The starting design is a 65-residue minibinder that lays a helix and several strands against a cupin domain-containing protein from Microbacteriaceae.

Target sequence: MQHIGMTANALRPGEEAGYWHTHTRIEELYVVLEGRGQMGLDDDVIDVGPGSVVRVGQNVWRTWRAMPDGDGELRWLCIRAGGEALPPLPDDSSRDPERPMPW

Starting binder sequence: SKKLKVFIIKEDGKIKFKVIEDGKVKILSSLRDLYKEINRAAEKGSKVYIFVKDENGKLIFQRLN

The binder's helix follows the target's N-terminal segment, with L31, L34 and I38 against target M6, and Y35 and N39 hydrogen-bonded to target H3. Binder I8, I15, F17, V52 and Q62 cover a hydrophobic sheet formed by target L29, V31, L33, V53 and L77, while binder L64 lies against target I4 and I79.

Every structure and effect on binding described here is computed, and none is measured. Each step makes one or more swaps in the template, the best binder so far, and only a variant that ranks higher replaces it.

## Step 1: K53R, Q62N, L64Q

Binder K53 grazes target G51 and V53, Q62 rests on target L29, and L64 on target I4 and I79. Predicted binding is reduced, and the variant cannot be placed reliably. A polar glutamine may suit the hydrophobic site at 64 poorly, but the swaps are not separated.

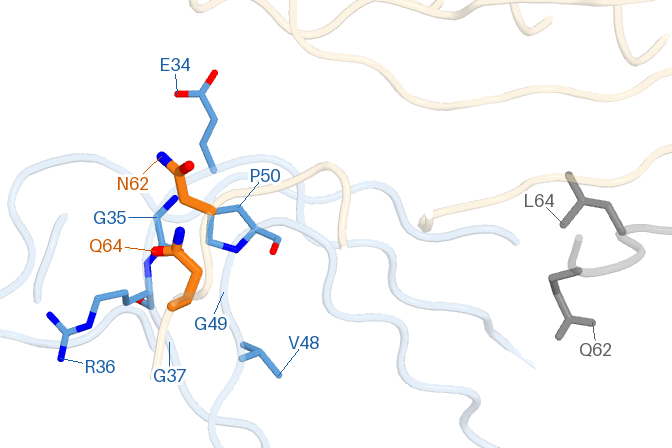
L64Q and Q62N on the template's pose, with target E34 to G37 and V48 to P50; old side chains are gray, new ones orange and target residues blue. In every panel, a dashed line is a polar contact in that particular model; the text counts only contacts that most of the models share.

## Step 2: A42I

The small helix residue A42 only brushes target I4. The isoleucine variant ranks lower. Its pose is uncertain, but a branched side chain may crowd the target's N-terminal loop.

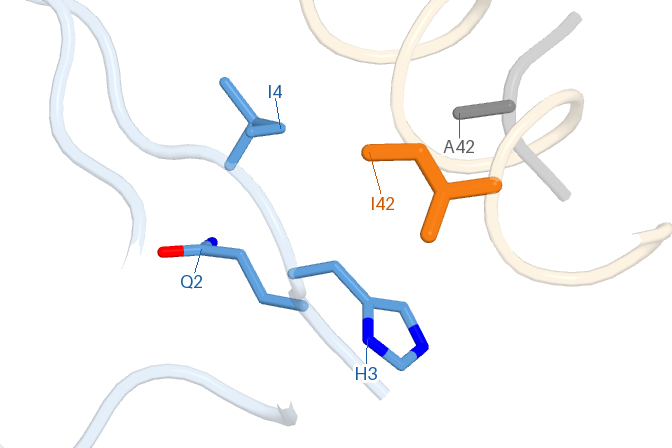
A42I beside target Q2, H3 and I4.

## Step 3: Y35N

On the helix, Y35 leans against target H3 and hydrogen-bonds to it. The swap gives a predicted gain and enters the template. N35 bonds to the backbone of target M6, and binder R63 gains a backbone hydrogen bond to target R55. The short amide probably suits the exposed edge of a target strand better than a bulky ring does.

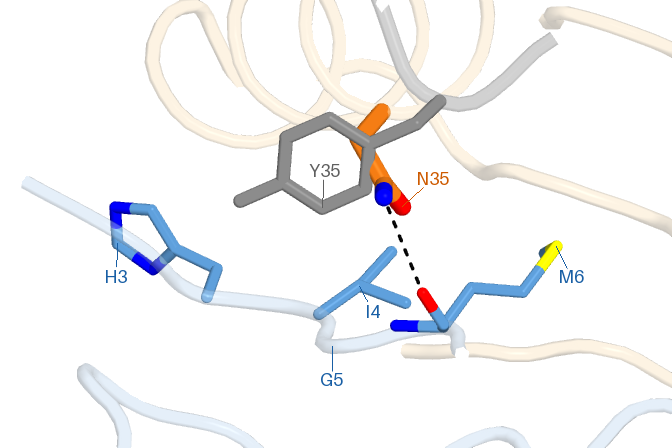
Y35N with target H3 to M6.

## Step 4: V48L, D54T, E55Q

Binder V48 contacts target I4, while D54 skims target G51 and E55 skims target P50 and G51. The variant is predicted to bind far more weakly. With no dependable pose, extra bulk at 48 cannot be distinguished from the removal of two negative charges as the cause.

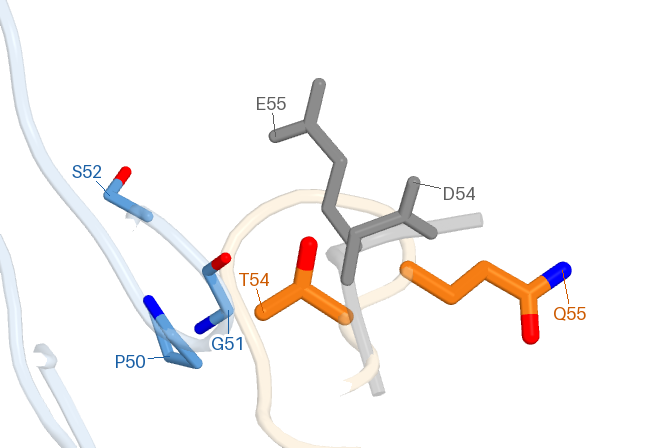
E55Q and D54T on the template's pose, near target P50, G51 and S52.

## Step 5: I8R

I8, in the binder's first strand, sits against target L33. Arginine brings a large predicted loss and leaves the binding mode unresolved. The likely problem is a long, charged side chain where two hydrophobic surfaces meet.

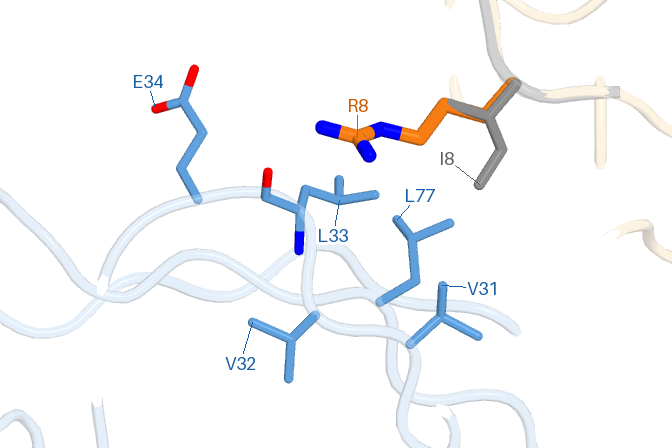
I8R on the template's pose, with target V31 to E34 and L77.

## Step 6: I38F

Helix residue I38 presses against target I4. With phenylalanine, the binder is less likely to bind, by the model. F38 reaches both target I4 and M6, and binder F17 meets target L77, but the hydrogen bonds from binder N35 and R63 disappear. The ring may be large enough to shift the helix.

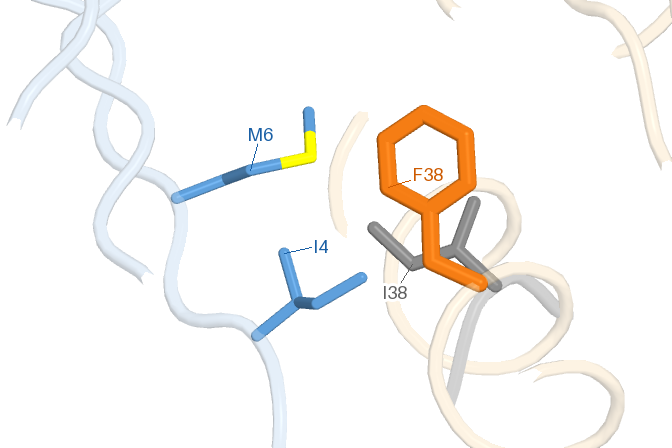
I38F against target I4 and M6.

## Step 7: K26R, K53E, L64I

Binder K26 has no lasting target contact, K53 lightly touches target G51, and L64 rests on target I4 and I79. This variant ranks far lower and has no trustworthy pose. The charge reversal at 53 and the reshaped side chain at 64 could each contribute.

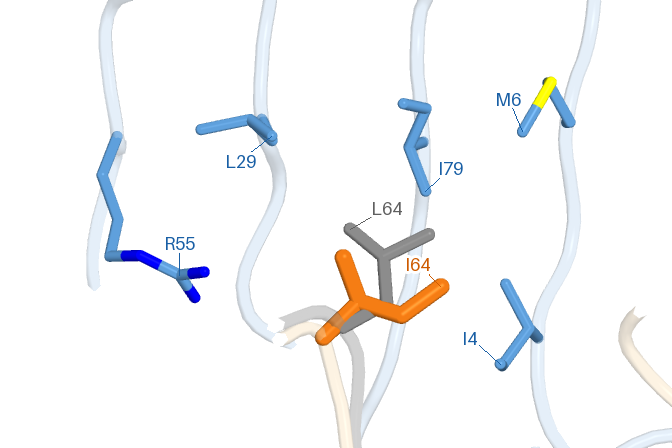
L64I on the template's pose, among target I4, M6, L29, R55 and I79.

## Step 8: K10R

K10, in the first strand, forms a salt bridge with target E34. Predicted binding is essentially unchanged, so the template keeps lysine. R10 preserves the bridge and adds a hydrogen bond to the backbone of target L33, while binder R63 loses its bond to target R55. These changes may offset each other.

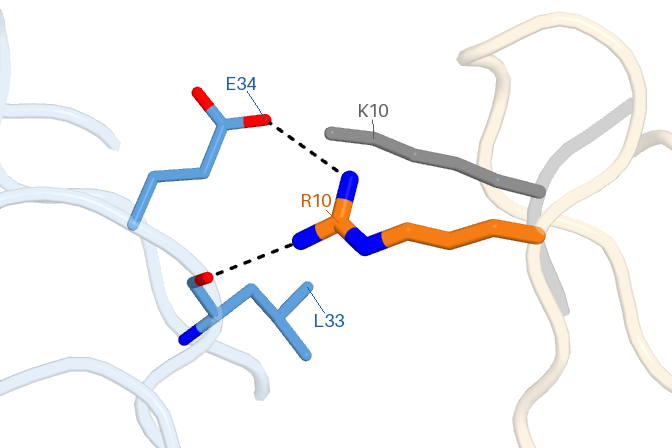
K10R beside target L33 and E34.

## Step 9: L64I

L64, the binder's contact with target I4 and I79, is now swapped alone. The result is a predicted loss, with the pose left in doubt. Isoleucine is similarly hydrophobic but branches nearer the backbone, so shape may matter in this template.

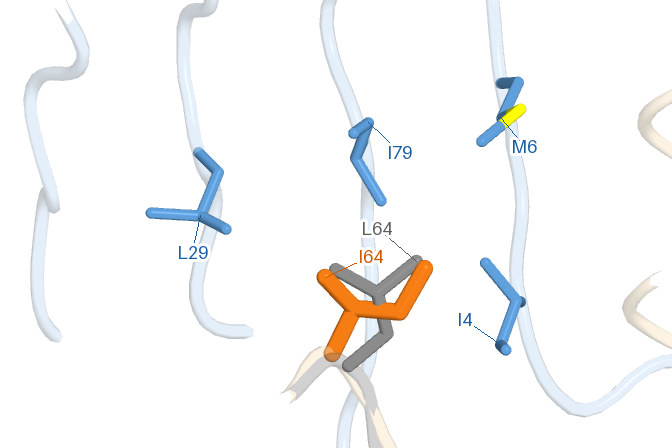
L64I with target I4, M6, L29 and I79.

## Step 10: K10R, R40K, I50L

Binder K10 pairs with target E34, helix residue R40 makes no steady contact, and I50 grazes target L29 and I79. Predicted binding is improved, and all three swaps are carried forward. R10 again combines the salt bridge with a bond to the backbone of target L33, K40 stays clear, and L50 also brushes target V31. K10R was neutral alone, which suggests a role for the other swaps or for the combination.

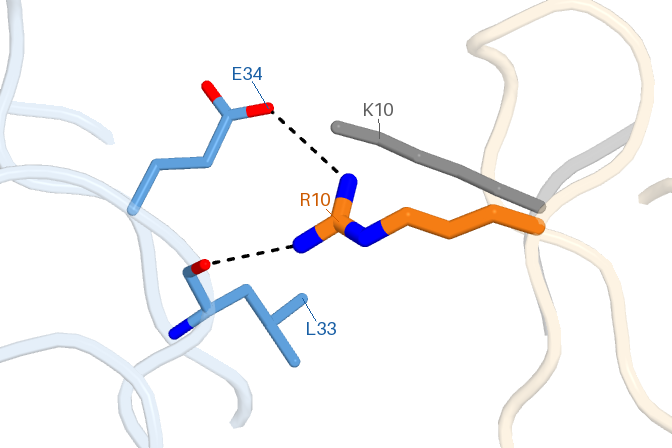
K10R with target L33 and E34.

## Step 11: I38F

In the updated template, I38 still lies against target I4. Phenylalanine here produces a large predicted loss. F38 contacts target I4 and M6, and binder L31 reaches target L77, yet N35 again loses its bond to the backbone of target M6. The repeat suggests that the ring is too bulky, despite its added contacts.

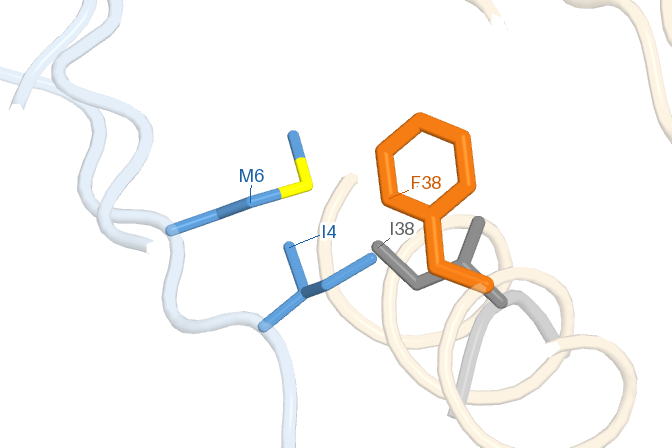
I38F next to target I4 and M6.

## Step 12: R10F, K53T, D54W

Binder R10 bonds to target E34 and the backbone of target L33, while K53 and D54 skim target G51. The variant is much less likely to bind, by the model, and finds no reliable placement. Phenylalanine can make neither of arginine's polar bonds, although the swaps at 53 and 54 may matter as much.

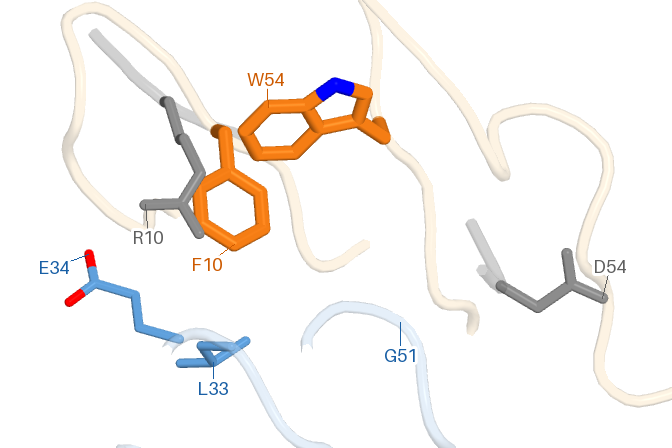
R10F and D54W on the template's pose, with target L33, E34 and G51.

## Step 13: L64I

This swap returns on the current template, where L64 still touches target I4 and I79. The variant ranks lower. I64 retains both partners and binder N65 gains contact with target I4, so the contacts do not explain the result.

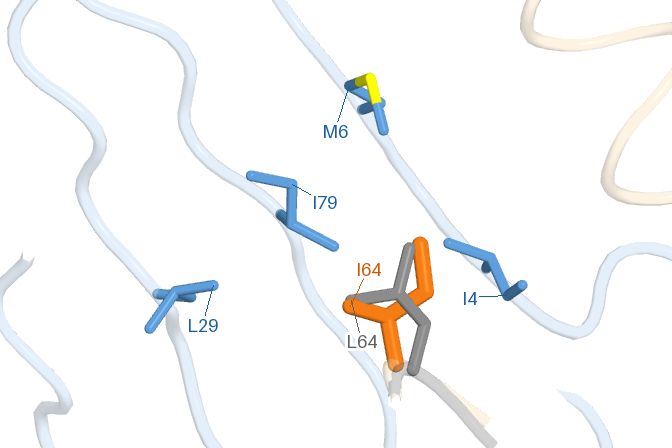
L64I among target I4, M6, L29 and I79.

## Step 14: L31W, I60T

Helix residue L31 covers target M6, T7 and A8, and strand residue I60 rests on target V53. The pair is predicted to bind more tightly and joins the template. W31 keeps the same partners, whereas T60 has no steady contact. Binder F17, V52 and Q62 gain target L77, G51 and V53, respectively, while N35 loses its hydrogen bond and L64 leaves target I4. The binder appears to settle differently, and neither swap can be credited alone.

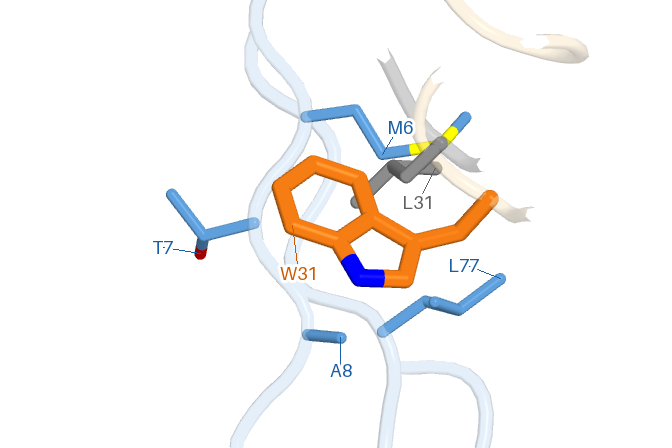
L31W with target M6, T7, A8 and L77.

## Step 15: W31L, Q62A, L64I

Binder W31 lies over target M6 to A8, Q62 touches target L29 and V53 and hydrogen-bonds to target R55, and L64 contacts target I79. The three swaps yield a predicted gain and are kept. The restored L31 adds target L77, A62 retains only target L29, and I64 spans target I4 and I79.

Elsewhere, binder I38 meets target M6, L50 meets target V31, and E55 forms a salt bridge with target R36, while V48 and V52 lose target I4 and V53, respectively. L64I ranked lower alone, so its effect may depend on its surroundings, such as the smaller side chain at 62, or the other swaps may outweigh it.

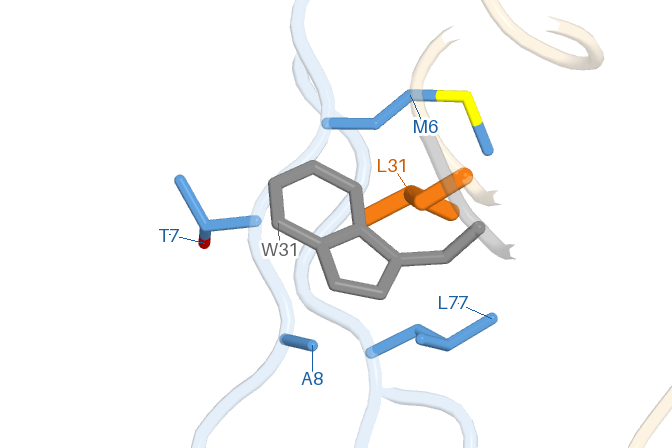
W31L against target M6, T7, A8 and L77.

## Step 16: I38L

I38 now contacts both target I4 and M6. The leucine variant ranks higher and becomes the template. L38 touches only target M6, so added contact is not the explanation. Leucine generally favors a helix more than isoleucine does, and it avoids the bulk of phenylalanine.

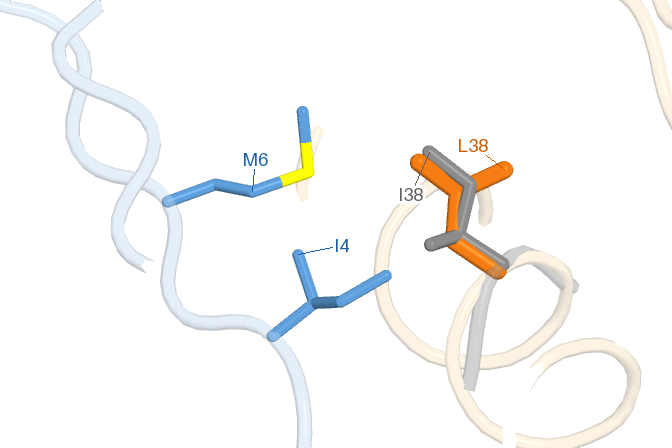
I38L beside target I4 and M6.

## Step 17: E43H, D54E, R63E

Binder E43 brushes target M1 and H3, D54 grazes target P50 and G51, and the backbone of R63 bonds to target R55. Predicted binding is sharply reduced, with no credible pose. A backbone bond does not itself require arginine, so the contacts offer little explanation.

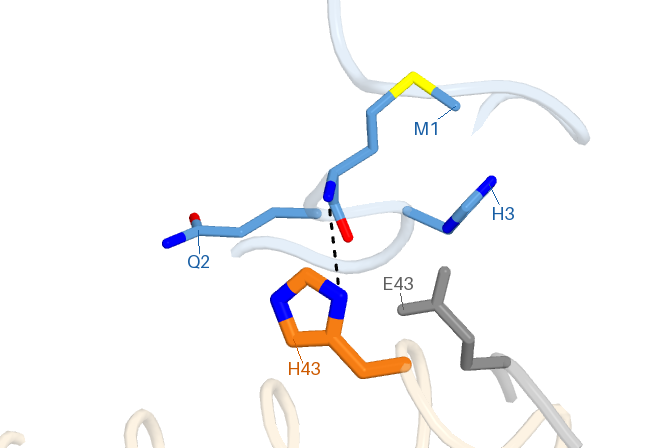
E43H near target M1, Q2 and H3.

## Step 18: E43Q, D54V, R63K

The same positions are swapped, with E43 and D54 at the interface rim and R63 bonded through its backbone to target R55. This variant is predicted to bind much more weakly, and its placement is unclear. Lysine preserves the charge at 63, so charge reversal there cannot explain both steps. D54 is replaced in steps 4, 12, 17 and 18, all large predicted losses, but never alone.

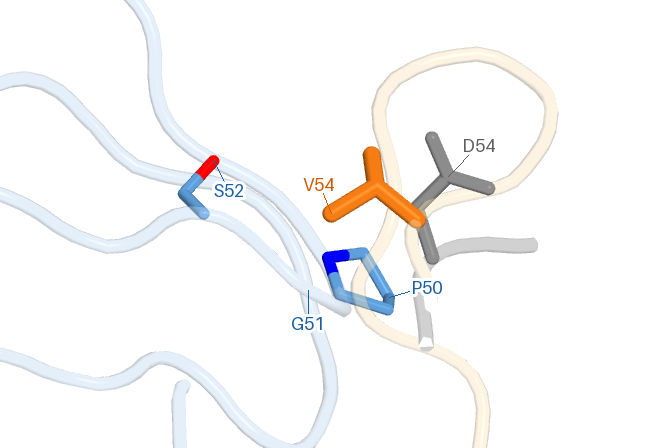
D54V on the template's pose, near target P50, G51 and S52.

## Step 19: N35Q

N35 now rests against target M6 without its earlier hydrogen bond. Glutamine leaves predicted binding about the same and is not adopted. Q35 contacts target G5 and M6 and bonds to the M6 backbone. The longer side chain may pay for that bond in lost flexibility.

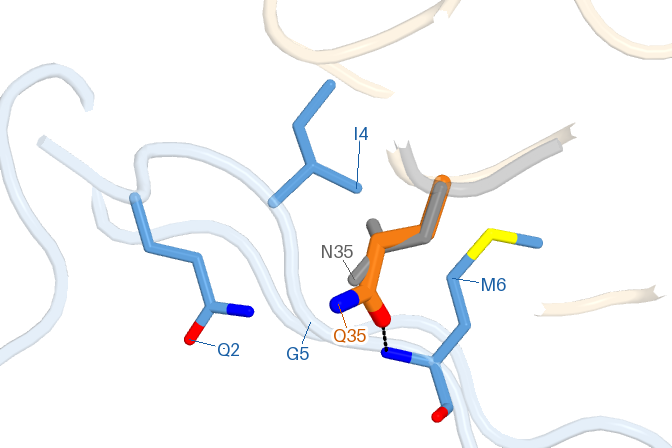
N35Q with target Q2, I4, G5 and M6.

## The final design and what the target favors

The template from step 16 is the best design overall. It ranks far higher than the start and has a confidently predicted interface, carrying K10R, Y35N, I38L, R40K, I50L, I60T, Q62A and L64I.

Final binder sequence: SKKLKVFIIREDGKIKFKVIEDGKVKILSSLRDLNKELNKAAEKGSKVYLFVKDENGKLTFARIN

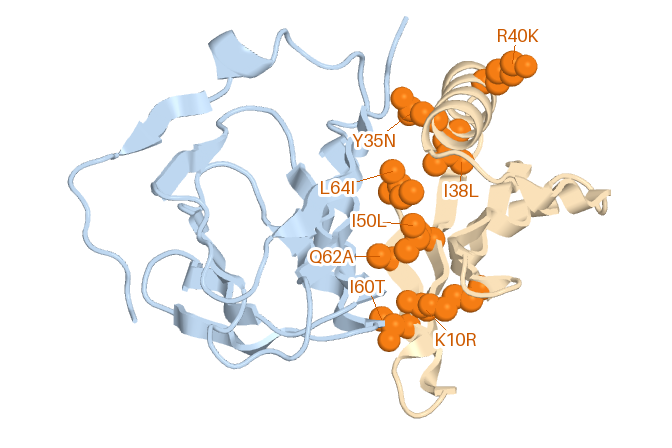
The final complex, with the target pale blue, the binder pale orange and side chains that differ from the start as orange spheres.

Along the target's N-terminal segment, the predictions favor a helix with leucines at binder positions 31, 34 and 38 around target M6. Position 35 suits an amide, asparagine or glutamine, and binder N39 bonds to the backbone of target H3 and I4. Tryptophan appears tolerated at 31, but phenylalanine at 38 and isoleucine in place of the small A42 are disfavored.

Over the target's sheet, the modelled interface is mostly hydrophobic: binder I8 meets target L33, F17 meets L77, L50 meets V31, and I64 meets I4 and I79. The small binder residues T60 and A62 suffice against target V53 and L29. Arginine at 8 is strongly disfavored, and the choice between leucine and isoleucine at 64 may depend on its neighbors.

At the rim, the predictions favor a basic residue at binder position 10, near target L33 and E34, and the final model pairs binder E55 with target R36 and the backbone of R63 with target R55. Binder K53 and D54 are prudent to retain, although the evidence comes only from combined swaps. Throughout, additional contacts are an unreliable guide to better predicted binding.